# Fitting a nanobody to thioredoxin domain-containing protein 17

A protein surface that mixes carboxylates with hydrocarbon side chains poses an awkward chemical problem. Covering the hydrocarbon pays, but stripping water from the neighbouring charges costs energy unless the binder supplies polar partners. The C-terminal region of thioredoxin domain-containing protein 17 from spider mites (Tetranychidae) presented such a mixture to a nanobody.

Target sequence: MKKTTVSDHEQMLKAIQTASDCEKIWLLFTGKRDASGKSWCPDCDKAEPVISQCIQDYEKSHGGADNVALITIEIPRDEHKNLQNYYRTHKDIQLKCVPTLMLHGQLNMRLAEDNLTDPDLIKELLEQ

Starting nanobody: QVQLVESGGALVQPGGSLRLSCAASGFTSDTYLARWYRQAPGKEREWVAGMIAGANFTSYEDSVKGRFTISRDDARNTVYLQMNSLKPEDTAVYYCNVKRGEDYWGQGTQVTVSS

Predicted starting complex, target first:
């Protein structure tokens, strides 16, 4: 997979544009990590190792999956609490919580929160 | 306690249709992996179709693609398998499986396709 981590919506839009030749673009919305590697979002920290392992397993079974992109968007706590933020109000994202893993361009193709600690759900989503 | 009850199995002629139901009770998650399996006499249980209930995507075994559709009624927490263009090789006991951490299985429902 082509992997990019961004910290604001302008960087996200550029990363999507850069990945426009990919068959699939996954968006992972997650709590911003500090310099120690911890985030303000305990659910995001819990989900991270599960998501990471499922991505590795997908890459192994799909020859590295170079036709797929994963864009990780780190959201500061104050921005997430703002109910009018870009991600919550964007018609094609409609973010409700973090963590959220979704397919770009397919609003309903998403898993959020505790569902992102279940490797069977994540693997099923990624095979779409 | 979680219970899955399959229903809708019947005797039907080739080319016919059936709708199987899997009613979930005692299960409170709104998102889970739902699957249908089938087992013909003397054969191993095989996967037929799957979905993530609460997320709008489905998958199918090759021999049923275009003939079978898995779906869920969110209000009733019931998973369906719509089976069209039925063939004698579709004859089996059909099992509902639900997974959210633990696996839950129903008792099975018999589908028989015969002229």

All structures and outcomes here came from computational prediction, and real binding may differ. Residues are numbered sequentially along each chain, without an antibody numbering scheme. Each candidate was made from, and compared with, the best design up to that point, called the parent.

## Candidate 1: T31L

Thr31 in the binder's CDR1 had no assignable contacts, since the starting nanobody could not be placed reliably on the target. With T31L, it was predicted to bind more loosely. The leucine variant also lacked a dependable pose, so no contact explained the decline, and the parent stayed.

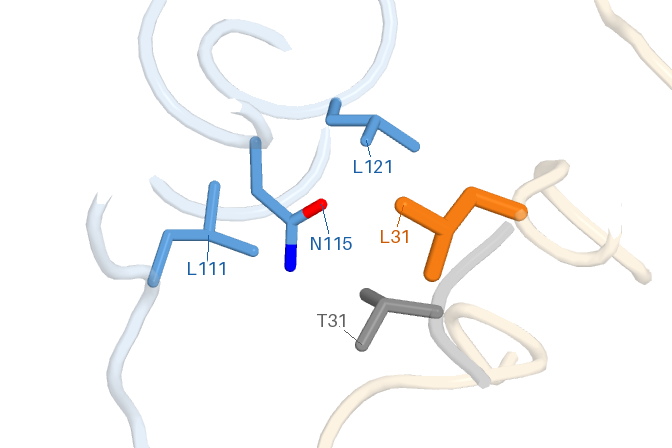
T31L near target Leu111, Asn115 and Leu121, with the old side chain gray, the new one orange and target residues blue. These views use one predicted model apiece and draw its polar contacts as dashes; the discussion ignores those that don't recur across predictions.

## Candidate 2: T31I and T58Y

Thr31 became isoleucine and CDR2 Thr58 became tyrosine, neither having a known partner. The modelled interaction lost strength against the parent. These bulkier side chains produced no settled binding mode to interpret, and both were dropped.

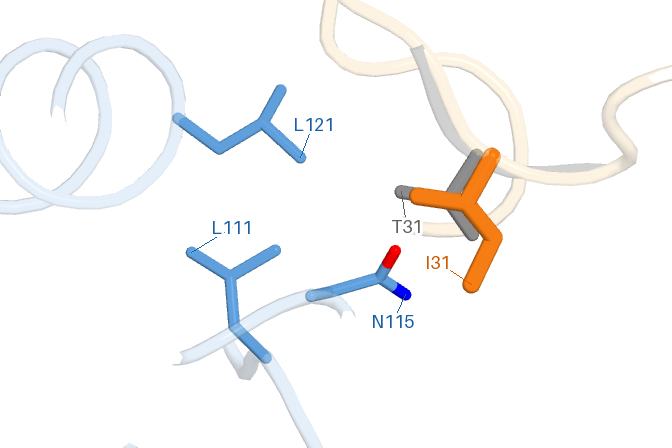
T31I near target Leu111, Asn115 and Leu121.

## Candidate 3: G101R

Gly101, in CDR3 of the still unplaced parent, became arginine. Per the model, G101R probably boosted affinity. A defined pose emerged, with Arg101 hydrogen-bonded to the side chain and backbone of target Thr117. A long, cationic hydrogen-bond donor plausibly suited this acidic neighbourhood, and replacing glycine may also have stiffened the loop. This became the parent.

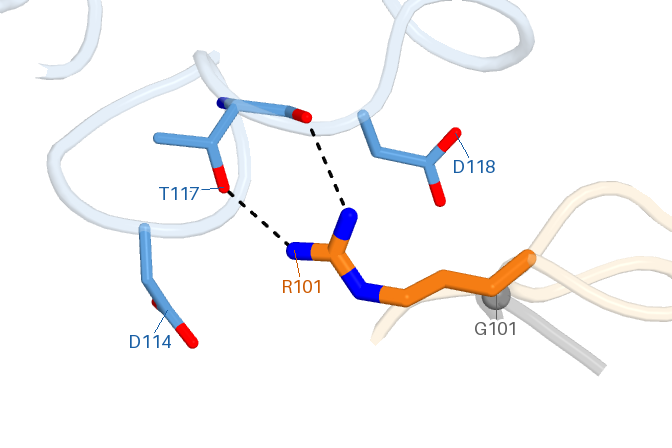
G101R beside target Asp114, Thr117 and Asp118.

## Candidate 4: T31V and F57K

Binder Thr31 had packed against and hydrogen-bonded to target Asn115, while CDR2 Phe57 lay against Met109, Glu124 and Gln128. Carrying T31V and F57K, the nanobody was predicted to bind more tightly, and both were kept.

Val31 gave up the hydrogen bond but touched Leu121 as well as Asn115. Lys57 retained the Met109 and Gln128 contacts, adding a salt bridge to Glu124 and a hydrogen bond to its backbone. Elsewhere, binder Arg101 settled against Asp118 and Ile52 left Leu121. Better hydrophobic cover and charge pairing could each have helped; their shares were not separable.

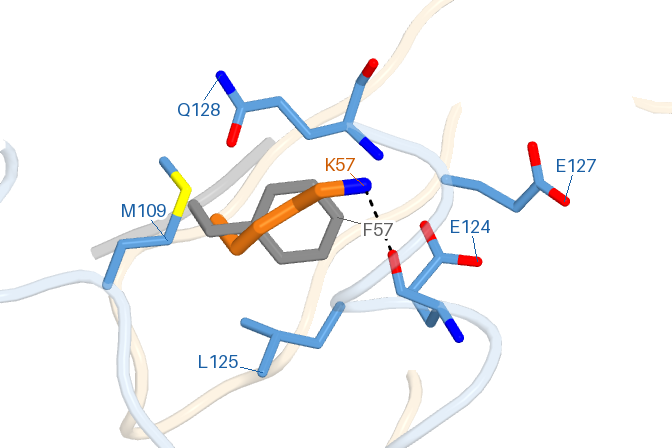
F57K among target Met109, Glu124, Leu125, Glu127 and Gln128.

## Candidate 5: I52M

CDR2 Ile52 had rested on target Glu124 and Leu125 in the C-terminal helix. The computed interaction of the I52M variant lost much of the parent's strength. No reliable pose remained to show why this unbranched, more flexible side chain fared poorly in this setting. The parent was retained.

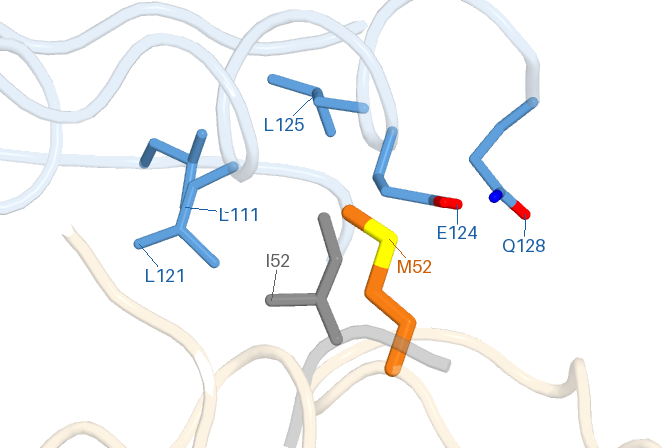
I52M facing target Leu111, Leu121, Glu124, Leu125 and Gln128.

## Candidate 6: L33I and G50E

CDR1 Leu33 had packed against target Glu124, while CDR2 Gly50 made no lasting contact. Per the model, L33I with G50E probably lowered affinity sharply. The pose became uncertain and the pair was discarded. Another carboxylate near an acidic helix could have been repelled, though isoleucine's different branching might equally have disturbed the packing.

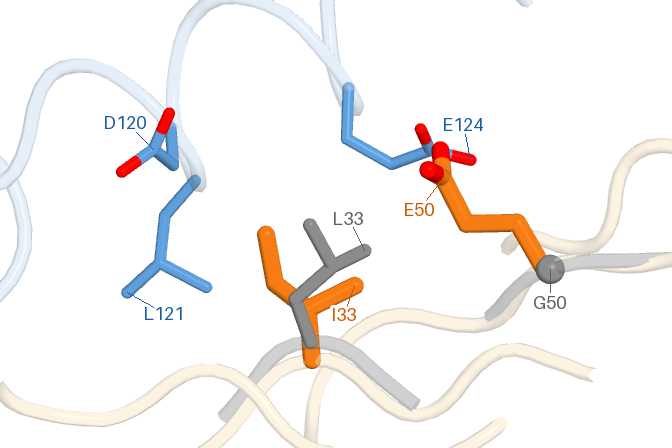
L33I and G50E, overlaid on the parent's pose, near target Asp120, Leu121 and Glu124.

## Candidate 7: A55P and R100F

CDR2 Ala55 had only grazed target Asn108 and Arg110. CDR3 Arg100 had formed salt bridges with Asp114 and Asp118, hydrogen-bonded to Asn115, and lain against Asp118 and Leu121. With A55P and R100F, predicted binding was far looser, and the parent stood.

No trustworthy placement survived. Phenylalanine could not reproduce arginine's polar network, a likely cost, but proline may also have distorted CDR2.

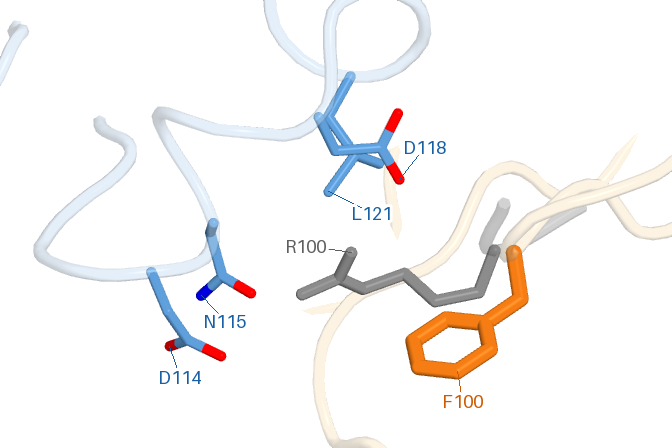
R100F, overlaid on the parent's pose, beside target Asp114, Asn115, Asp118 and Leu121.

## Candidate 8: L33I and G50R

Binder Leu33, resting on target Glu124, again became isoleucine, while the noncontacting Gly50 became arginine. The modelled interaction weakened greatly and lost its defined pose, so neither was kept. Since opposite charges at position 50 both fared badly, repulsion alone was an inadequate explanation. Crowding there, or the shared L33I, fitted both results.

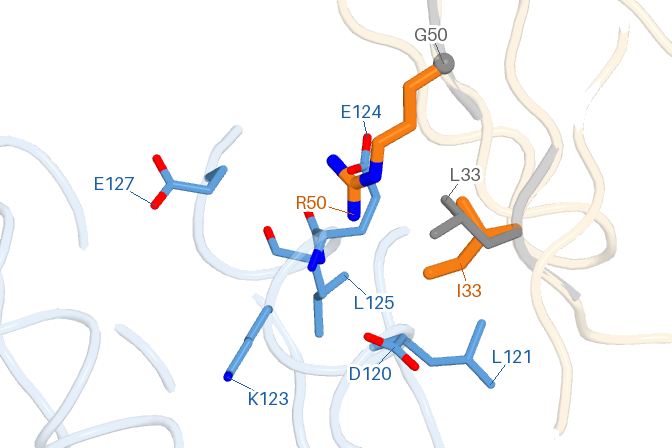
L33I and G50R, overlaid on the parent's pose, near target Asp120, Leu121, Lys123 and Glu124.

## Candidate 9: I52P, N56S and R101I

Binder Ile52 had touched target Glu124 and Leu125, CDR2 Asn56 had touched Asn108, and Arg101 had hydrogen-bonded to Thr117 while resting on Asp118. According to the model, I52P, N56S and R101I together probably cut affinity severely. The candidate could not be placed and was set aside. Isoleucine lacked arginine's side-chain donors and proline restricted the backbone, but no single replacement could be blamed.

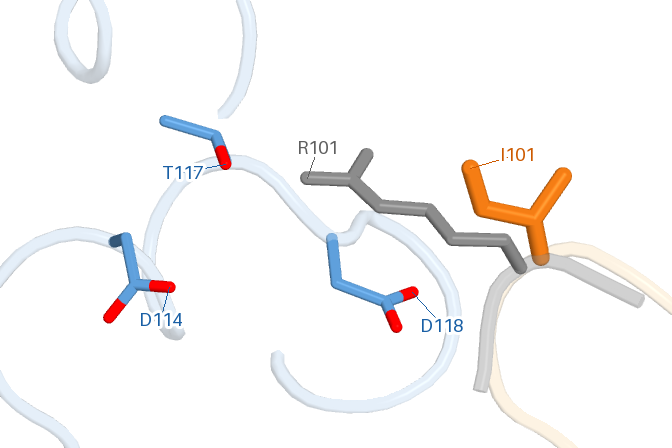
R101I, overlaid on the parent's pose, beside target Asp114, Thr117 and Asp118.

## Candidate 10: K57Y and R100Q

Binder Lys57 had paired with target Glu124 and touched Met109 and Gln128, while Arg100 had bridged Asp114 and Asp118. With K57Y and R100Q, the nanobody was expected to bind far more loosely. It had no convincing pose and was not kept. Both new side chains could form hydrogen bonds, but neither was charged, so lost salt bridges were a likely cause.

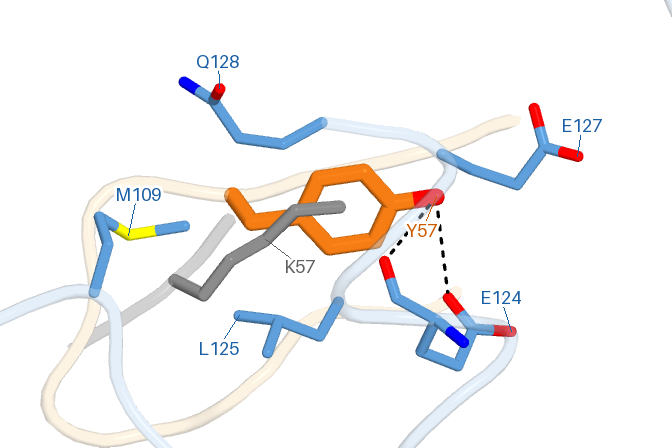
K57Y among target Met109, Glu124, Leu125, Glu127 and Gln128.

## Candidate 11: I52M and A55V

Binder Ile52 had lain against target Glu124 and Leu125, and Ala55 had brushed Asn108 and Arg110. The interaction made by the I52M and A55V variant gained predicted strength, making it the parent.

Met52 covered Leu121 as well as Glu124 and Leu125, and Val55 packed against Met109. Binder Arg101 gained a salt bridge to Asp114 and a backbone hydrogen bond with Asp118, while Ser59 lost its hydrogen bond to Glu124. Because I52M alone had been strongly disfavoured on the same parent, Val55 made the difference, perhaps by steadying CDR2 so that methionine could fit. A55V was not tried alone.

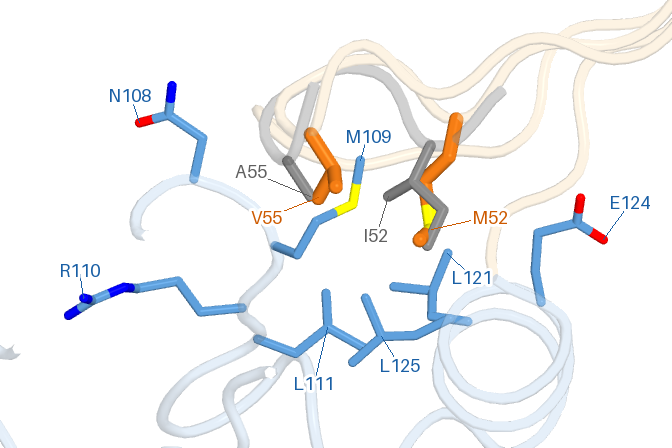
I52M and A55V against target Met109, Leu111, Leu121, Glu124 and Leu125.

## Candidate 12: V31D, Y32K and M52F

Binder Val31 had contacted target Asn115 and Leu121, Tyr32 had skimmed Leu121, and Met52 had spanned Leu121, Glu124 and Leu125. Per the model, V31D, Y32K and M52F probably reduced affinity greatly. No clear pose remained, and the parent stayed. Charges beside Leu121 or a rigid ring against the helix could each have spoiled the hydrophobic fit.

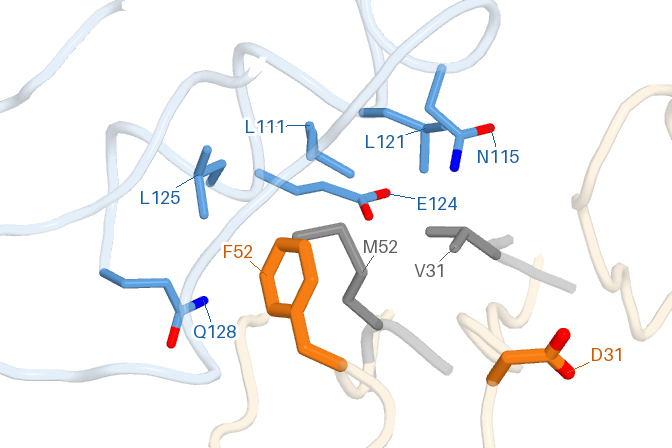
M52F and V31D near target Leu111, Asn115, Leu121, Glu124 and Leu125.

## Candidate 13: R100S

Binder Arg100 had engaged target Asp114, Asn115, Asp118 and Leu121. With R100S alone, predicted binding was far looser, and the replacement was rejected. The loss of a defined pose could now be traced to this position. Serine presumably lacked both the reach and the charge to bridge the aspartates, consistent with the earlier results for uncharged phenylalanine and glutamine.

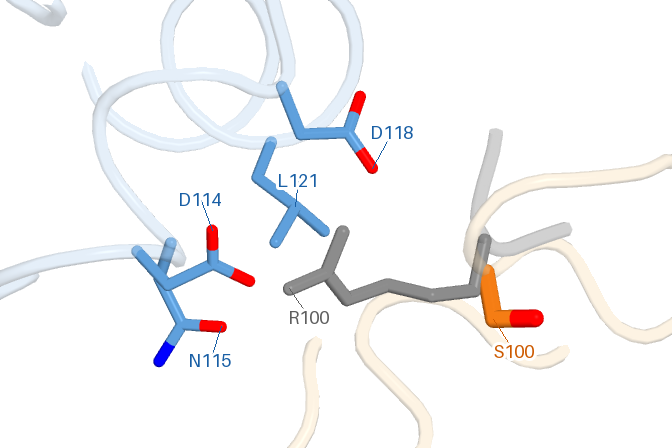
R100S, overlaid on the parent's pose, beside target Asp114, Asn115, Asp118 and Leu121.

## Candidate 14: S29A

CDR1 Ser29 had made no persistent contact with the target. The computed interaction of the S29A variant gained strength, and it became the parent. Ala29 had no steady partner either, so the contacts did not explain the improvement.

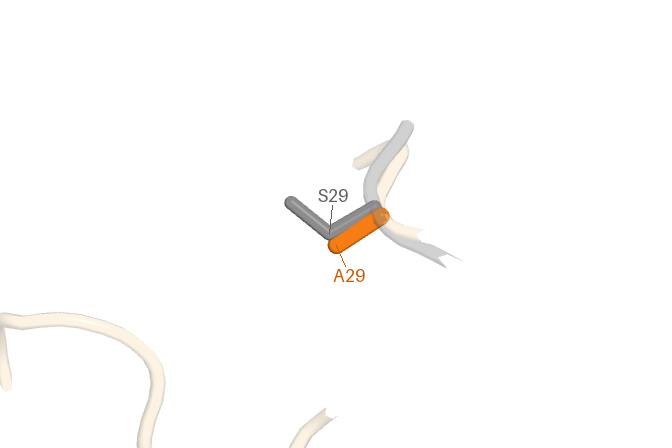
S29A, with no target residue close enough to be drawn.

## Candidate 15: V55Y

Binder Val55 had packed against target Met109. By the model's estimate, V55Y probably lowered affinity a great deal. Tyr55 hydrogen-bonded to the backbone of Arg110, but the Met109 contact disappeared, and binder Lys57 lost its packing and salt bridge with Glu124. The large ring may have shifted CDR2, costing more than its hydrogen bond returned. Valine was retained.

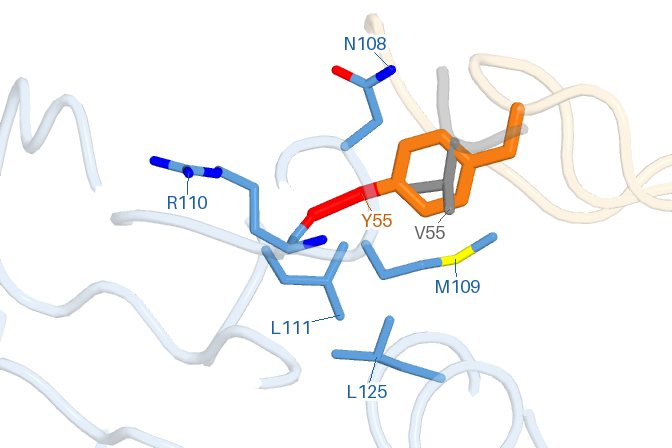
V55Y near target Asn108, Met109, Arg110, Leu111 and Leu125.

## Candidate 16: A53V, K99N and E102R

CDR3 Lys99 had packed against target Asp120 and formed a salt bridge with it; CDR2 Ala53 and CDR3 Glu102 had no steady partners. With A53V, K99N and E102R, the nanobody was predicted to bind more tightly, and all were kept.

Asn99 stayed against Asp120, exchanging the salt bridge for a hydrogen bond. Val53 and Arg102 made no lasting contacts, and binder Lys57 no longer packed against Glu124, though their salt bridge remained. Reversing the charge at 102 may have suited the acidic surface, but no replacement was tested separately.

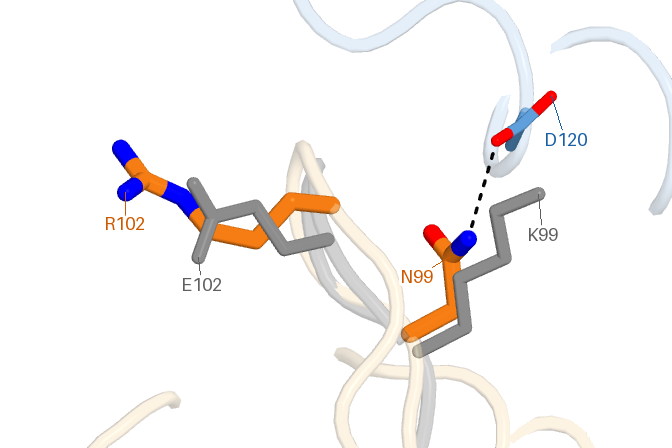
K99N and E102R near target Asp120.

## What this target wants from a binder

Candidate 16 was the best overall, with a confidently modelled interface and far stronger predicted binding than the start. It carried S29A, T31V, I52M, A53V, A55V, F57K, K99N, G101R and E102R.

Final nanobody: QVQLVESGGALVQPGGSLRLSCAASGFTADVYLARWYRQAPGKEREWVAGMMVGVNKTSYEDSVKGRFTISRDDARNTVYLQMNSLKPEDTAVYYCNVNRRRDYWGQGTQVTVSS

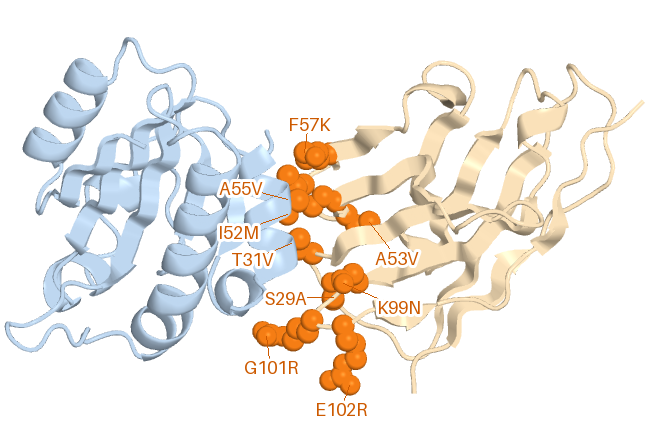
The final complex, with the target pale blue, the binder pale orange and side chains that differ from the start as orange spheres.

The predictions favoured arginines at binder positions 100 and 101, pairing with target Asp114 and Asp118 and hydrogen-bonding to Asn115 and Thr117. Lys57 answered Glu124, neutral Asn99 sufficed at Asp120, and Asp30 hydrogen-bonded to Asn115. Between these polar contacts, they favoured moderately sized aliphatic side chains: binder Val31, Leu33 and Met52 over the patch formed by target Leu111, Leu121 and Leu125, with Val55 on Met109.

They most clearly disfavoured losing Arg100, placing tyrosine at 55, and introducing Met52 while 55 remained alanine. Less certainly, since these came in combinations, they argued against charges at 31 and 32, large residues at 50, isoleucine at 33, phenylalanine at 52, prolines in CDR2, and neutralising 57 or 101.